The target was the bacterial large ribosomal subunit protein bL21.

Target sequence: MFAIVKTGGKQYRVEPGLKLRVEKLAAEPGSQVELPVLLLGGEGTRVGTPFVEGAKVVAEVLAHGRGKKITISKFKAKVQYRRKKGHRQPYTEILIKEIQG

Starting nanobody (VHH), numbered sequentially along the chain: QVQLVESGGGLVQAGGSLRLSCAASGYIDSIWAMGWFRQAPGKEREGVAAMKMSTGYTLYADSVKGRFTISRDKGKNTVYLQMDSLKPEDTATYYCAAFVDQPGYELDTQWGQGTQVTVSS

Predicted complex (target, then binder):
């Protein structure tokens, strides 16, 4: 069984047991969150909009963090660039516990 | 980047049939799934049918099972929606979508421009 979920303005393909990084969530580590399902595949396949009614993905929040520093100038060249550096995208690591459909 | 072009919409009598096409171009090898969504006036966009491209596994909304069939050509770059036994409630703008794999299990959703299907009573 798999699902496409939406969180933080992005979509992810998920299945039970998957660990992944998503846009930062407000929930504390150790808590559970429910993610809306755009598409549910496998036995009893359903497609929904905006979400599959009655379906949800239960995930455990494992940790919060920030992404690695983005380096922009590596490609270039000898031209001097004046760019913002040090941006690190906040994220939440989650563990997919269950797909309820 | 993936580009999608829908075609095949039109006006049809209830009980009739239409076949929609969605041609994909660009980086089509990265498409994880393709599907059809629809939006009627005053309603949210809803899923109609989808196909997982690696396996050909098909998905249908309950409201269209037995009437609509999603399929693809051998090249896997065009998907079709055969719509039979059309009802006035099937009237909507139909959109092709591609769910394109990105790092981190993320999907980038690309949408076509939409094609109008109107089913007269």
């Amino acid at each position: 069984m798999f699902a496409i979920v939406k969180t933080g303005g992005k979509q992810y393909r998920v299945e039970p047991g998957l660990k992944l990084r998503v846009e930062k969530l407000a929930a504390e580590p150790g808590s559970q969150v429910e993610l809306p399902v755009l598409l549910l595949g496998g036995e009893g396949t359903r497609v929904g909009t905006p979400f599959v009614e009655g379906a949800k993905v239960v995930a455990e929040v494992l940790a919060h963090g920030r992404g690695k520093k983005i380096t922009i100038s590596k490609f270039k060249a000898k031209v001097q660039y004046r760019r913002k550096k040090g941006h690190r995208q906040p994220y939440t690591e989650i563990l997919i516990k269950e797909i309820q459909g | 980047q993936v580009q999608l072009v829908e075609s095949g919409g039109g006006l049809v009598q209830a009980g009739g049939s239409l076949r929609l096409s969605c041609a994909a171009s660009g980086y089509i090898d990265s498409i994880w799934a393709m599907g059809w969504f629809r939006q009627a006036p005053g309603k949210e966009r809803e899923g109609v049918a989808a196909m997982k491209m690696s396996t050909g596994y098909t998905l249908y909304a309950d409201s269209v099972k037995g009437r609509f069939t999603i399929s693809r050509d051998k090249g896997k770059n065009t998907v079709y929606l055969q719509m039979d036994s059309l009802k006035p409630e099937d009237t909507a703008t139909y959109y092709c979508a591609a769910f394109v794999d990105q790092p981190g299990y993320e999907l980038d959703t690309q949408w076509g421009q939409g094609t109008q299907v109107t089913v007269s009573s």

All structures here were computed, and every statement about binding comes from a prediction, not a measurement.

## Design 1

With W32Q, F99I and Y105D, the nanobody ranked far lower than the start, which remained the incumbent. Its Trp32 had lain against target Phe2, Ile4 and Arg13, Phe99 against Ile4, and Tyr105 against Arg13, Leu18 and Leu20. The variant could not be placed reliably. Stripping aromatic rings from these largely nonpolar surfaces was probably costly, though no single substitution could be blamed.

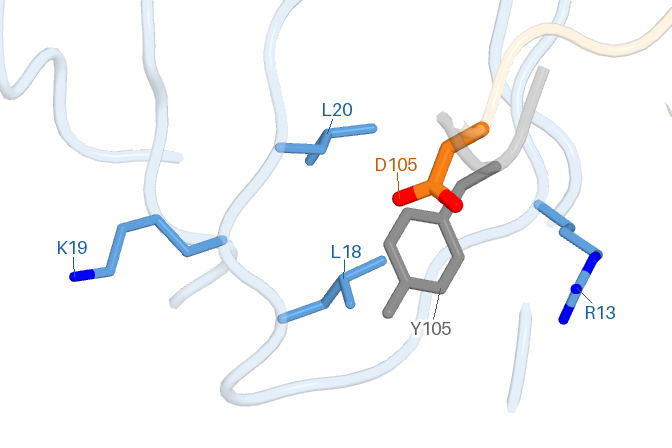
Y105D overlaid on the starting pose near target Arg13, Leu18 and Leu20, with the old side chain gray, the new one orange and target residues blue. Dashes in these pictures mark polar contacts in a single prediction; the text follows the consensus of the predictions, so the two can differ.

## Design 2

F99L and E106F decreased predicted affinity sharply and left the binding mode uncertain. In CDR3, Glu106 had rested against target Lys10 and Tyr12, forming a salt bridge with the lysine that phenylalanine cannot make. Leucine at binder position 99 kept the hydrophobic character but may have been too small to cover target Ile4.

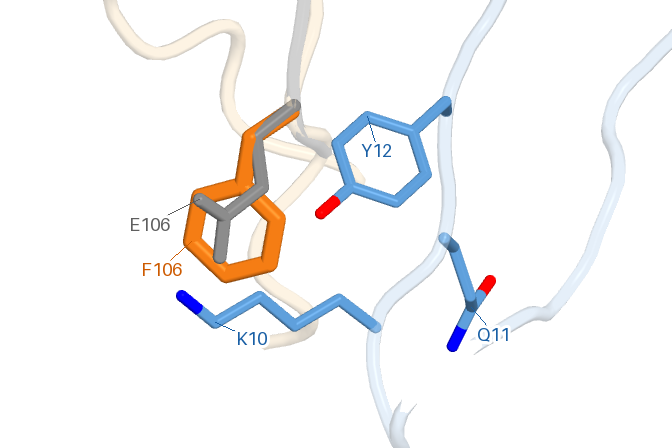
E106F beside target Lys10, Gln11 and Tyr12.

## Design 3

The pair W32L and E106Y underperformed heavily in silico, with no dependable pose. Leucine offered less surface than the binder's Trp32 to target Phe2, Ile4 and Arg13, while tyrosine removed the charge facing target Lys10. Either change could have been responsible.

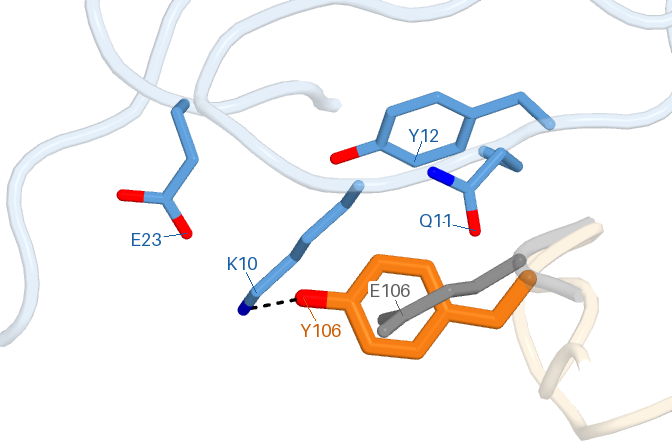
E106Y with target Lys10, Gln11, Tyr12 and Glu23.

## Design 4

Combining W32F, Y57L and Y105F increased predicted affinity. Binder Phe32 retained target Phe2, Ile4 and Arg13 as partners, suggesting that a smaller aromatic ring sufficed. Phe105 kept the backbone hydrogen bond to target Arg13 and the contacts with Leu18 and Leu20, which suit a nonpolar ring.

In CDR2, Leu57 still touched target Thr45 but gave up the tyrosine's hydrogen bonds to Thr45 and the Gly42 backbone. These contacts did not explain the gain. All three substitutions were carried forward in the new incumbent.

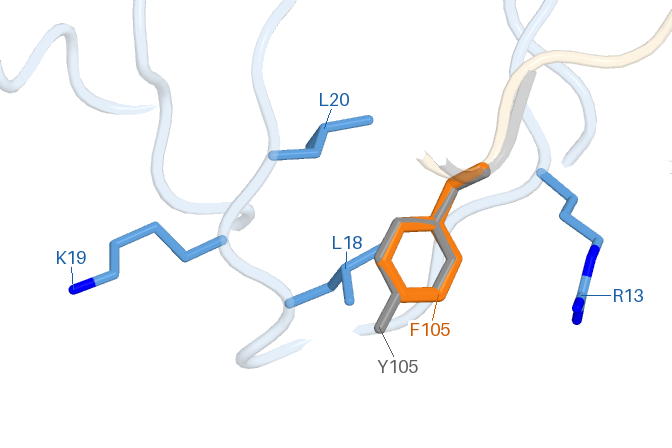
Y105F next to target Arg13, Leu18, Lys19 and Leu20.

## Design 5

Adding T58E and F99W gave a design that outperformed the incumbent in silico. Like the phenylalanine before it, binder Trp99 contacted target Ile4 and Leu39, but it also hydrogen-bonded to Gln11. An indole suits such a spot because it combines a broad nonpolar face with an NH donor.

Binder Thr58 had only grazed target Thr45, whereas Glu58 made a backbone hydrogen bond to it, an interaction that needs no carboxylate. Either new bond may have helped. Both substitutions were kept, making this the incumbent.

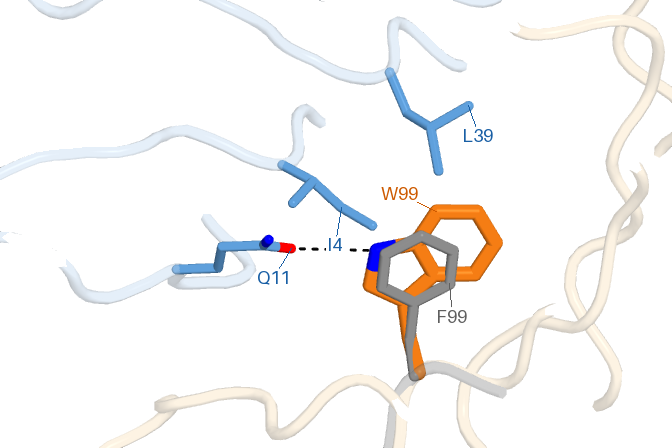
F99W among target Ile4, Gln11 and Leu39.

## Design 6

A50Y with K52I ranked far lower. Binder Ala50 had brushed target Leu39 and Val47; Tyr50 sat against Val47, and Ile52 kept the lysine's contact with target Phe2. Further along CDR2, however, Leu57 lost target Gly41 and Thr45, and Glu58 lost its bond to Thr45. The bulkier tyrosine or the branched isoleucine may have displaced the loop.

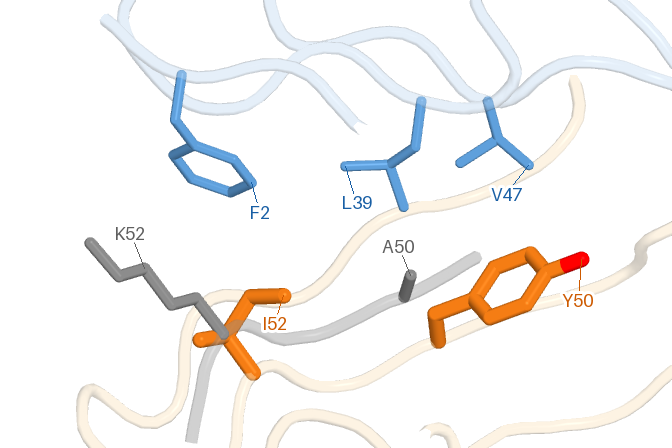
A50Y and K52I near target Phe2, Leu39 and Val47.

## Design 7

Predicted affinity decreased with E58T and D101P. The binder's restored Thr58 preserved the backbone bond to target Thr45. Asp101 had formed a salt bridge with target Arg13, which Pro101 hardly reached. That made proline the likelier cause, through lost contact or a constrained CDR3 backbone.

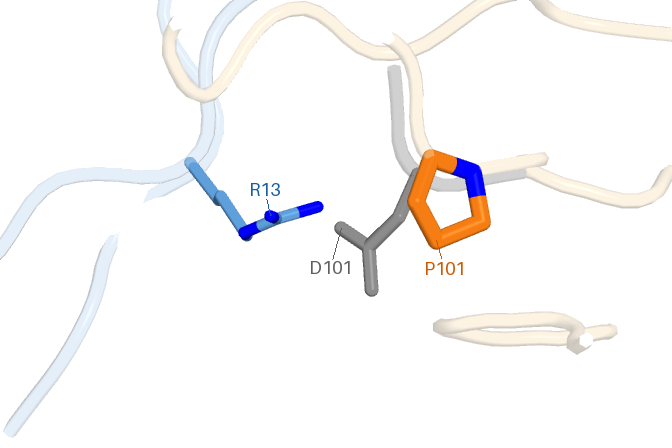
D101P opposite target Arg13.

## Design 8

F105S plus L107P underperformed by a wide margin in silico, and no trustworthy pose emerged. Binder Leu107 had nestled among target Ile4, Gln11, Tyr12 and Arg13, pairing its backbone with that of Gln11. Proline lacks an amide hydrogen and could have disrupted this pairing, while serine at binder position 105 offered little to cover target Leu18 and Leu20.

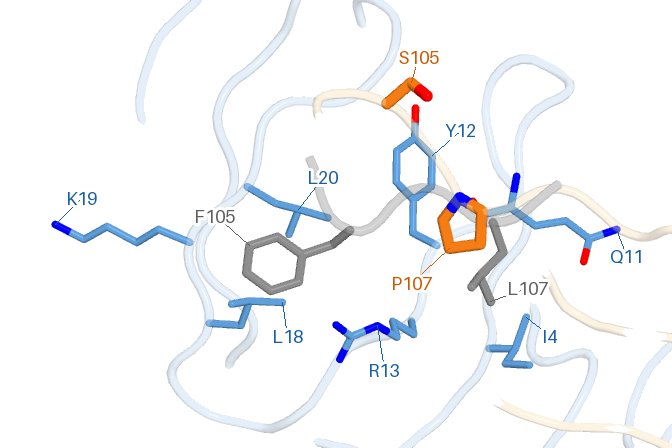
F105S and L107P overlaid on the incumbent's pose, with target Ile4, Gln11, Arg13, Leu18 and Leu20.

## Design 9

The design carrying L107E and T109Y ranked far below the incumbent and had no well-defined placement. In the earlier arrangement, glutamate would have brought a charge beside target Ile4, where shedding its water would probably be costly. Tyrosine might also have been too long to reproduce the hydrogen bond from binder Thr109 to target Gln11.

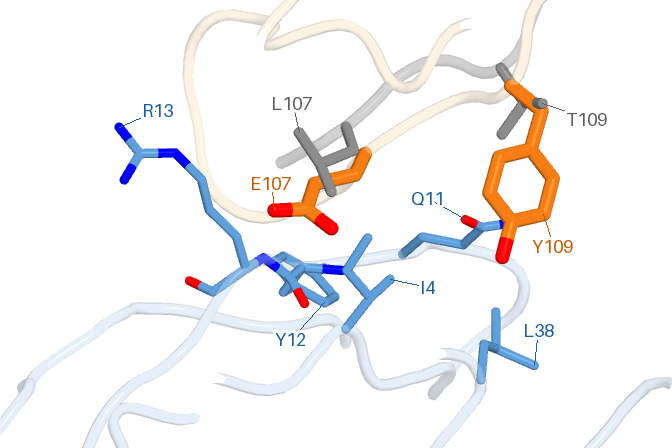
L107E and T109Y superimposed on the incumbent's pose near target Ile4, Gln11, Tyr12 and Arg13.

## Design 10

W99V and F105K brought a large decrease in predicted affinity. The modelled complex was too uncertain to interpret, but valine could not supply binder Trp99's hydrogen bond to target Gln11 and would cover less of Ile4 and Leu39. Lysine introduced a charge where binder Phe105 had met target Leu18 and Leu20.

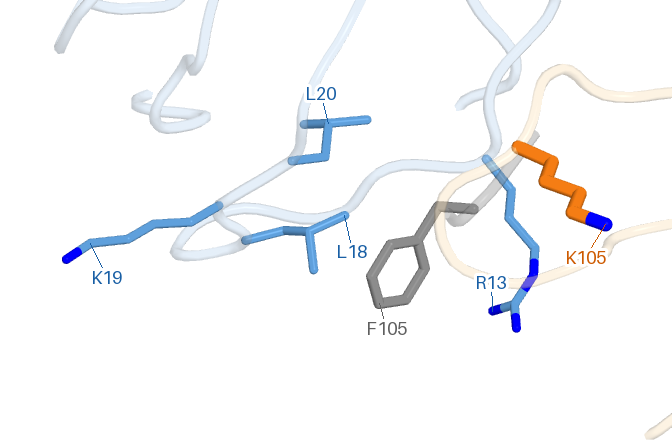
F105K placed on the incumbent's pose beside target Arg13, Leu18, Lys19 and Leu20.

## Design 11

Together, E58T, F105Y and E106R ranked about level with the incumbent, which was retained. Binder Thr58 and Tyr105 kept the backbone bonds to target Thr45 and Arg13, respectively. Arg106 lost the salt bridge yet stayed against target Lys10 and Tyr12, suggesting that this charge pair was dispensable. Elsewhere, binder Leu59 gained target Leu40 while binder Leu107 lost Tyr12.

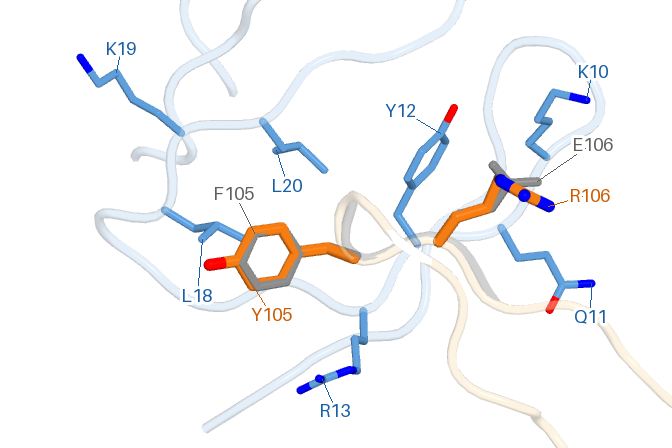
F105Y and E106R with target Lys10, Tyr12, Arg13, Leu18 and Leu20.

## Design 12

D101E, F105Y and E106R left predicted affinity essentially unchanged and were not adopted. The binder's longer Glu101 maintained the salt bridge to target Arg13, though with less packing. Tyr105 still covered target Leu18 and Leu20, and Arg106 again lay along Lys10 and Tyr12, so most of the interface survived.

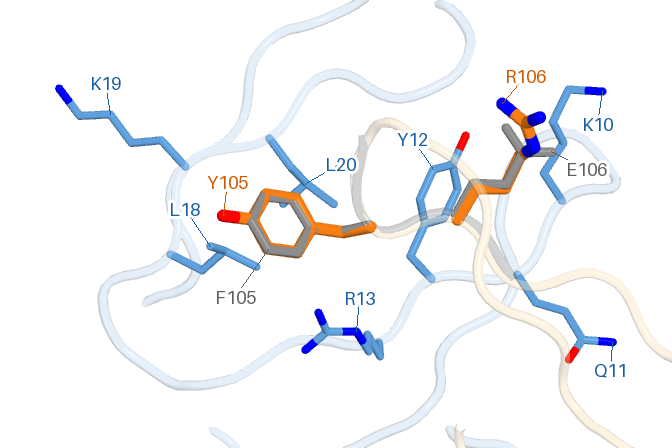
F105Y and E106R facing target Lys10 through Arg13 and Leu18 through Leu20.

## Design 13

With L57Y, F105I and L107S, the nanobody ranked much lower and could not be positioned with confidence. Tyrosine at binder position 57 had been accommodated at the start, so the CDR3 changes were the stronger suspects. Serine removed most of the side chain that had met target Ile4, and isoleucine replaced the flat ring over Leu18 and Leu20 with a branched shape.

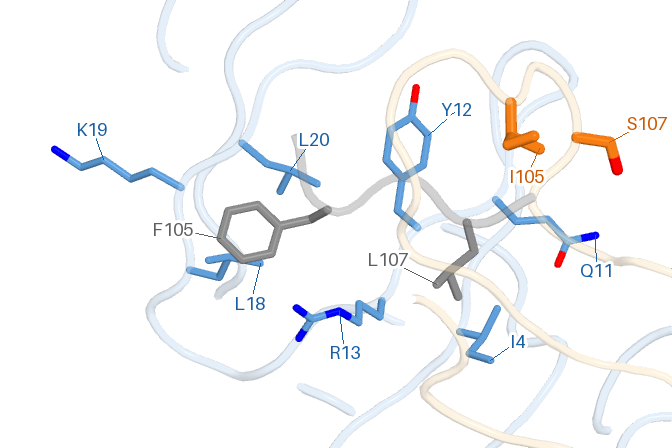
F105I and L107S mapped onto the incumbent's pose near target Ile4, Gln11, Arg13, Leu18 and Leu20.

## Design 14

The combination of K52V, D101Y and L107D strongly underperformed in silico, yielding no reliable geometry. It shortened the binder side chain touching target Phe2, removed the acid paired with target Arg13, and put a carboxylate in place of the leucine beside target Ile4. The last change echoed design 9, although its effect was not isolated.

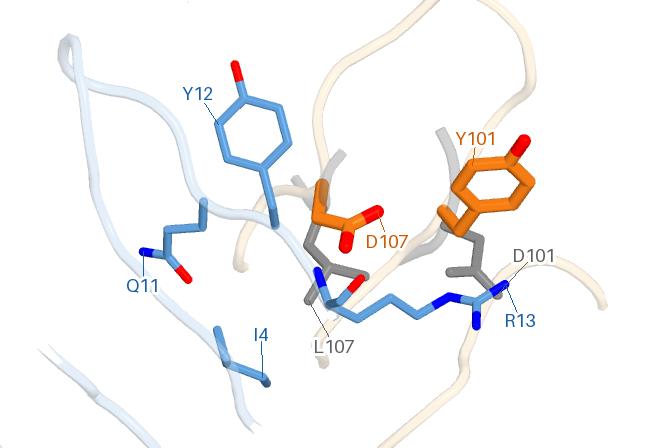
L107D and D101Y overlaid on the incumbent's pose with target Ile4, Gln11, Tyr12 and Arg13.

## Design 15

After M34V, D101M and F105Y, predicted affinity was about the same, and the incumbent stayed. Binder position 34 made no persistent target contact before or after. Met101 lay against target Arg13 without a salt bridge, hinting that a flexible neutral chain could stand in for the acid. Tyr105 preserved the phenylalanine's contacts, while binder Leu59 lost target Arg46.

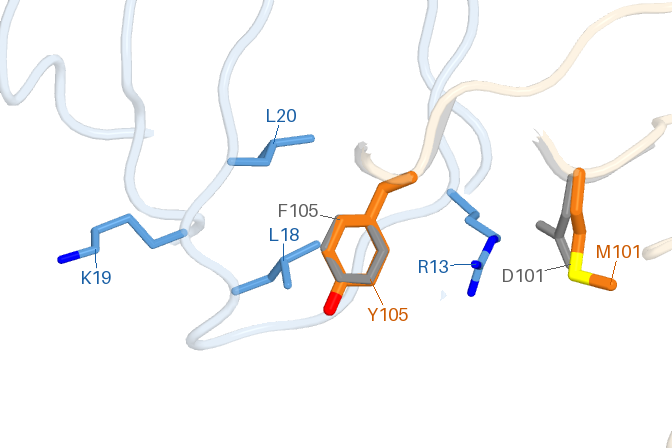
F105Y and D101M around target Arg13, Leu18 and Leu20.

## Design 16

W99V, F105W and E106T decreased predicted affinity steeply, leaving the pose unresolved. Valine again removed the binder's ring from target Ile4 and Leu39. Tryptophan may also have been too bulky beside target Leu18 and Leu20, and threonine too short to run along Lys10 and Tyr12.

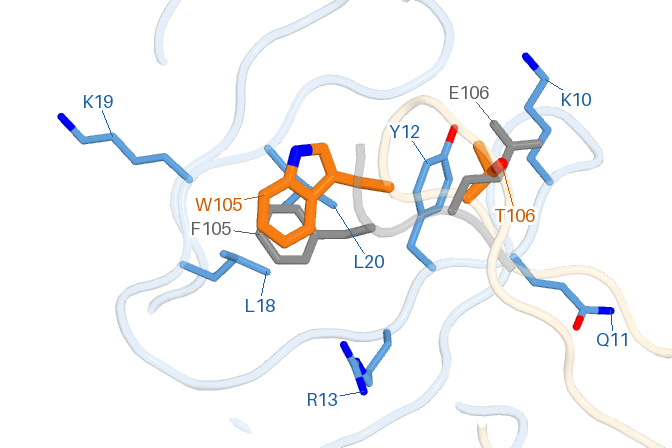
F105W and E106T alongside target Lys10, Tyr12, Arg13, Leu18 and Leu20.

## Design 17

Pairing L57K with D101Y produced a design that ranked lower. Binder Leu57 had rested on target Gly41 and Thr45, whereas Lys57 only skimmed Gly42 and Thr45. Tyr101 touched target Arg13 without the salt bridge. Binder Glu58 also lost its bond to Thr45, Leu59 traded target Arg46 for Gly41, and Leu107 lost target Tyr12, so both CDR2 and CDR3 may have loosened.

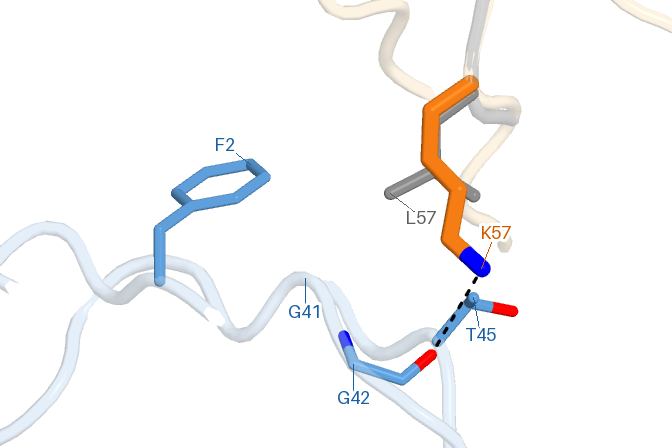
L57K near target Phe2, Gly41, Gly42 and Thr45.

## The best design and what the predictions favored

Design 5 was the overall best. Carrying W32F, Y57L, T58E, F99W and Y105F, it ranked far higher than the start, with moderate confidence in its predicted interface.

Final sequence: QVQLVESGGGLVQAGGSLRLSCAASGYIDSIFAMGWFRQAPGKEREGVAAMKMSTGLELYADSVKGRFTISRDKGKNTVYLQMDSLKPEDTATYYCAAWVDQPGFELDTQWGQGTQVTVSS

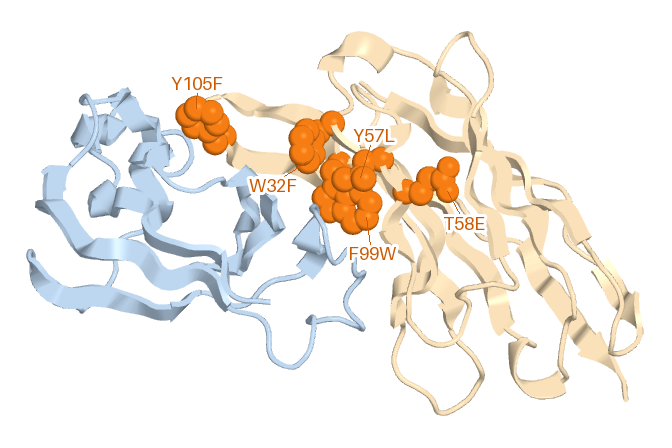
The whole final complex, with the target pale blue, the binder pale orange and side chains that differ from the start as orange spheres.

The predictions favored a binder that covered the target's nonpolar strand residues while CDR3 paired with the backbone of target Gln11 and Arg13. That meant aromatic rings at binder positions 32 and 99, phenylalanine and tryptophan in the best design, over target Phe2, Ile4 and Leu39. It also meant phenylalanine or tyrosine at binder position 105 against target Leu18 and Leu20, leucine at 107, and Thr109 bonding to target Gln11. In CDR2, Leu57, Leu59 and the backbone of residue 58 held the target loop around Thr45.

Charge appeared less important than contact at binder positions 101 and 106. Aspartate, glutamate or methionine served opposite target Arg13, and glutamate or arginine beside target Lys10.

Because substitutions always came in groups, the things to avoid remain inferences. The predictions disfavored designs that lost the ring at binder position 32 or 99, departed from phenylalanine or tyrosine at 105, put proline or a polar residue at 107, or had proline or tyrosine at 101, as well as CDR2 changes that weakened contact with target Thr45.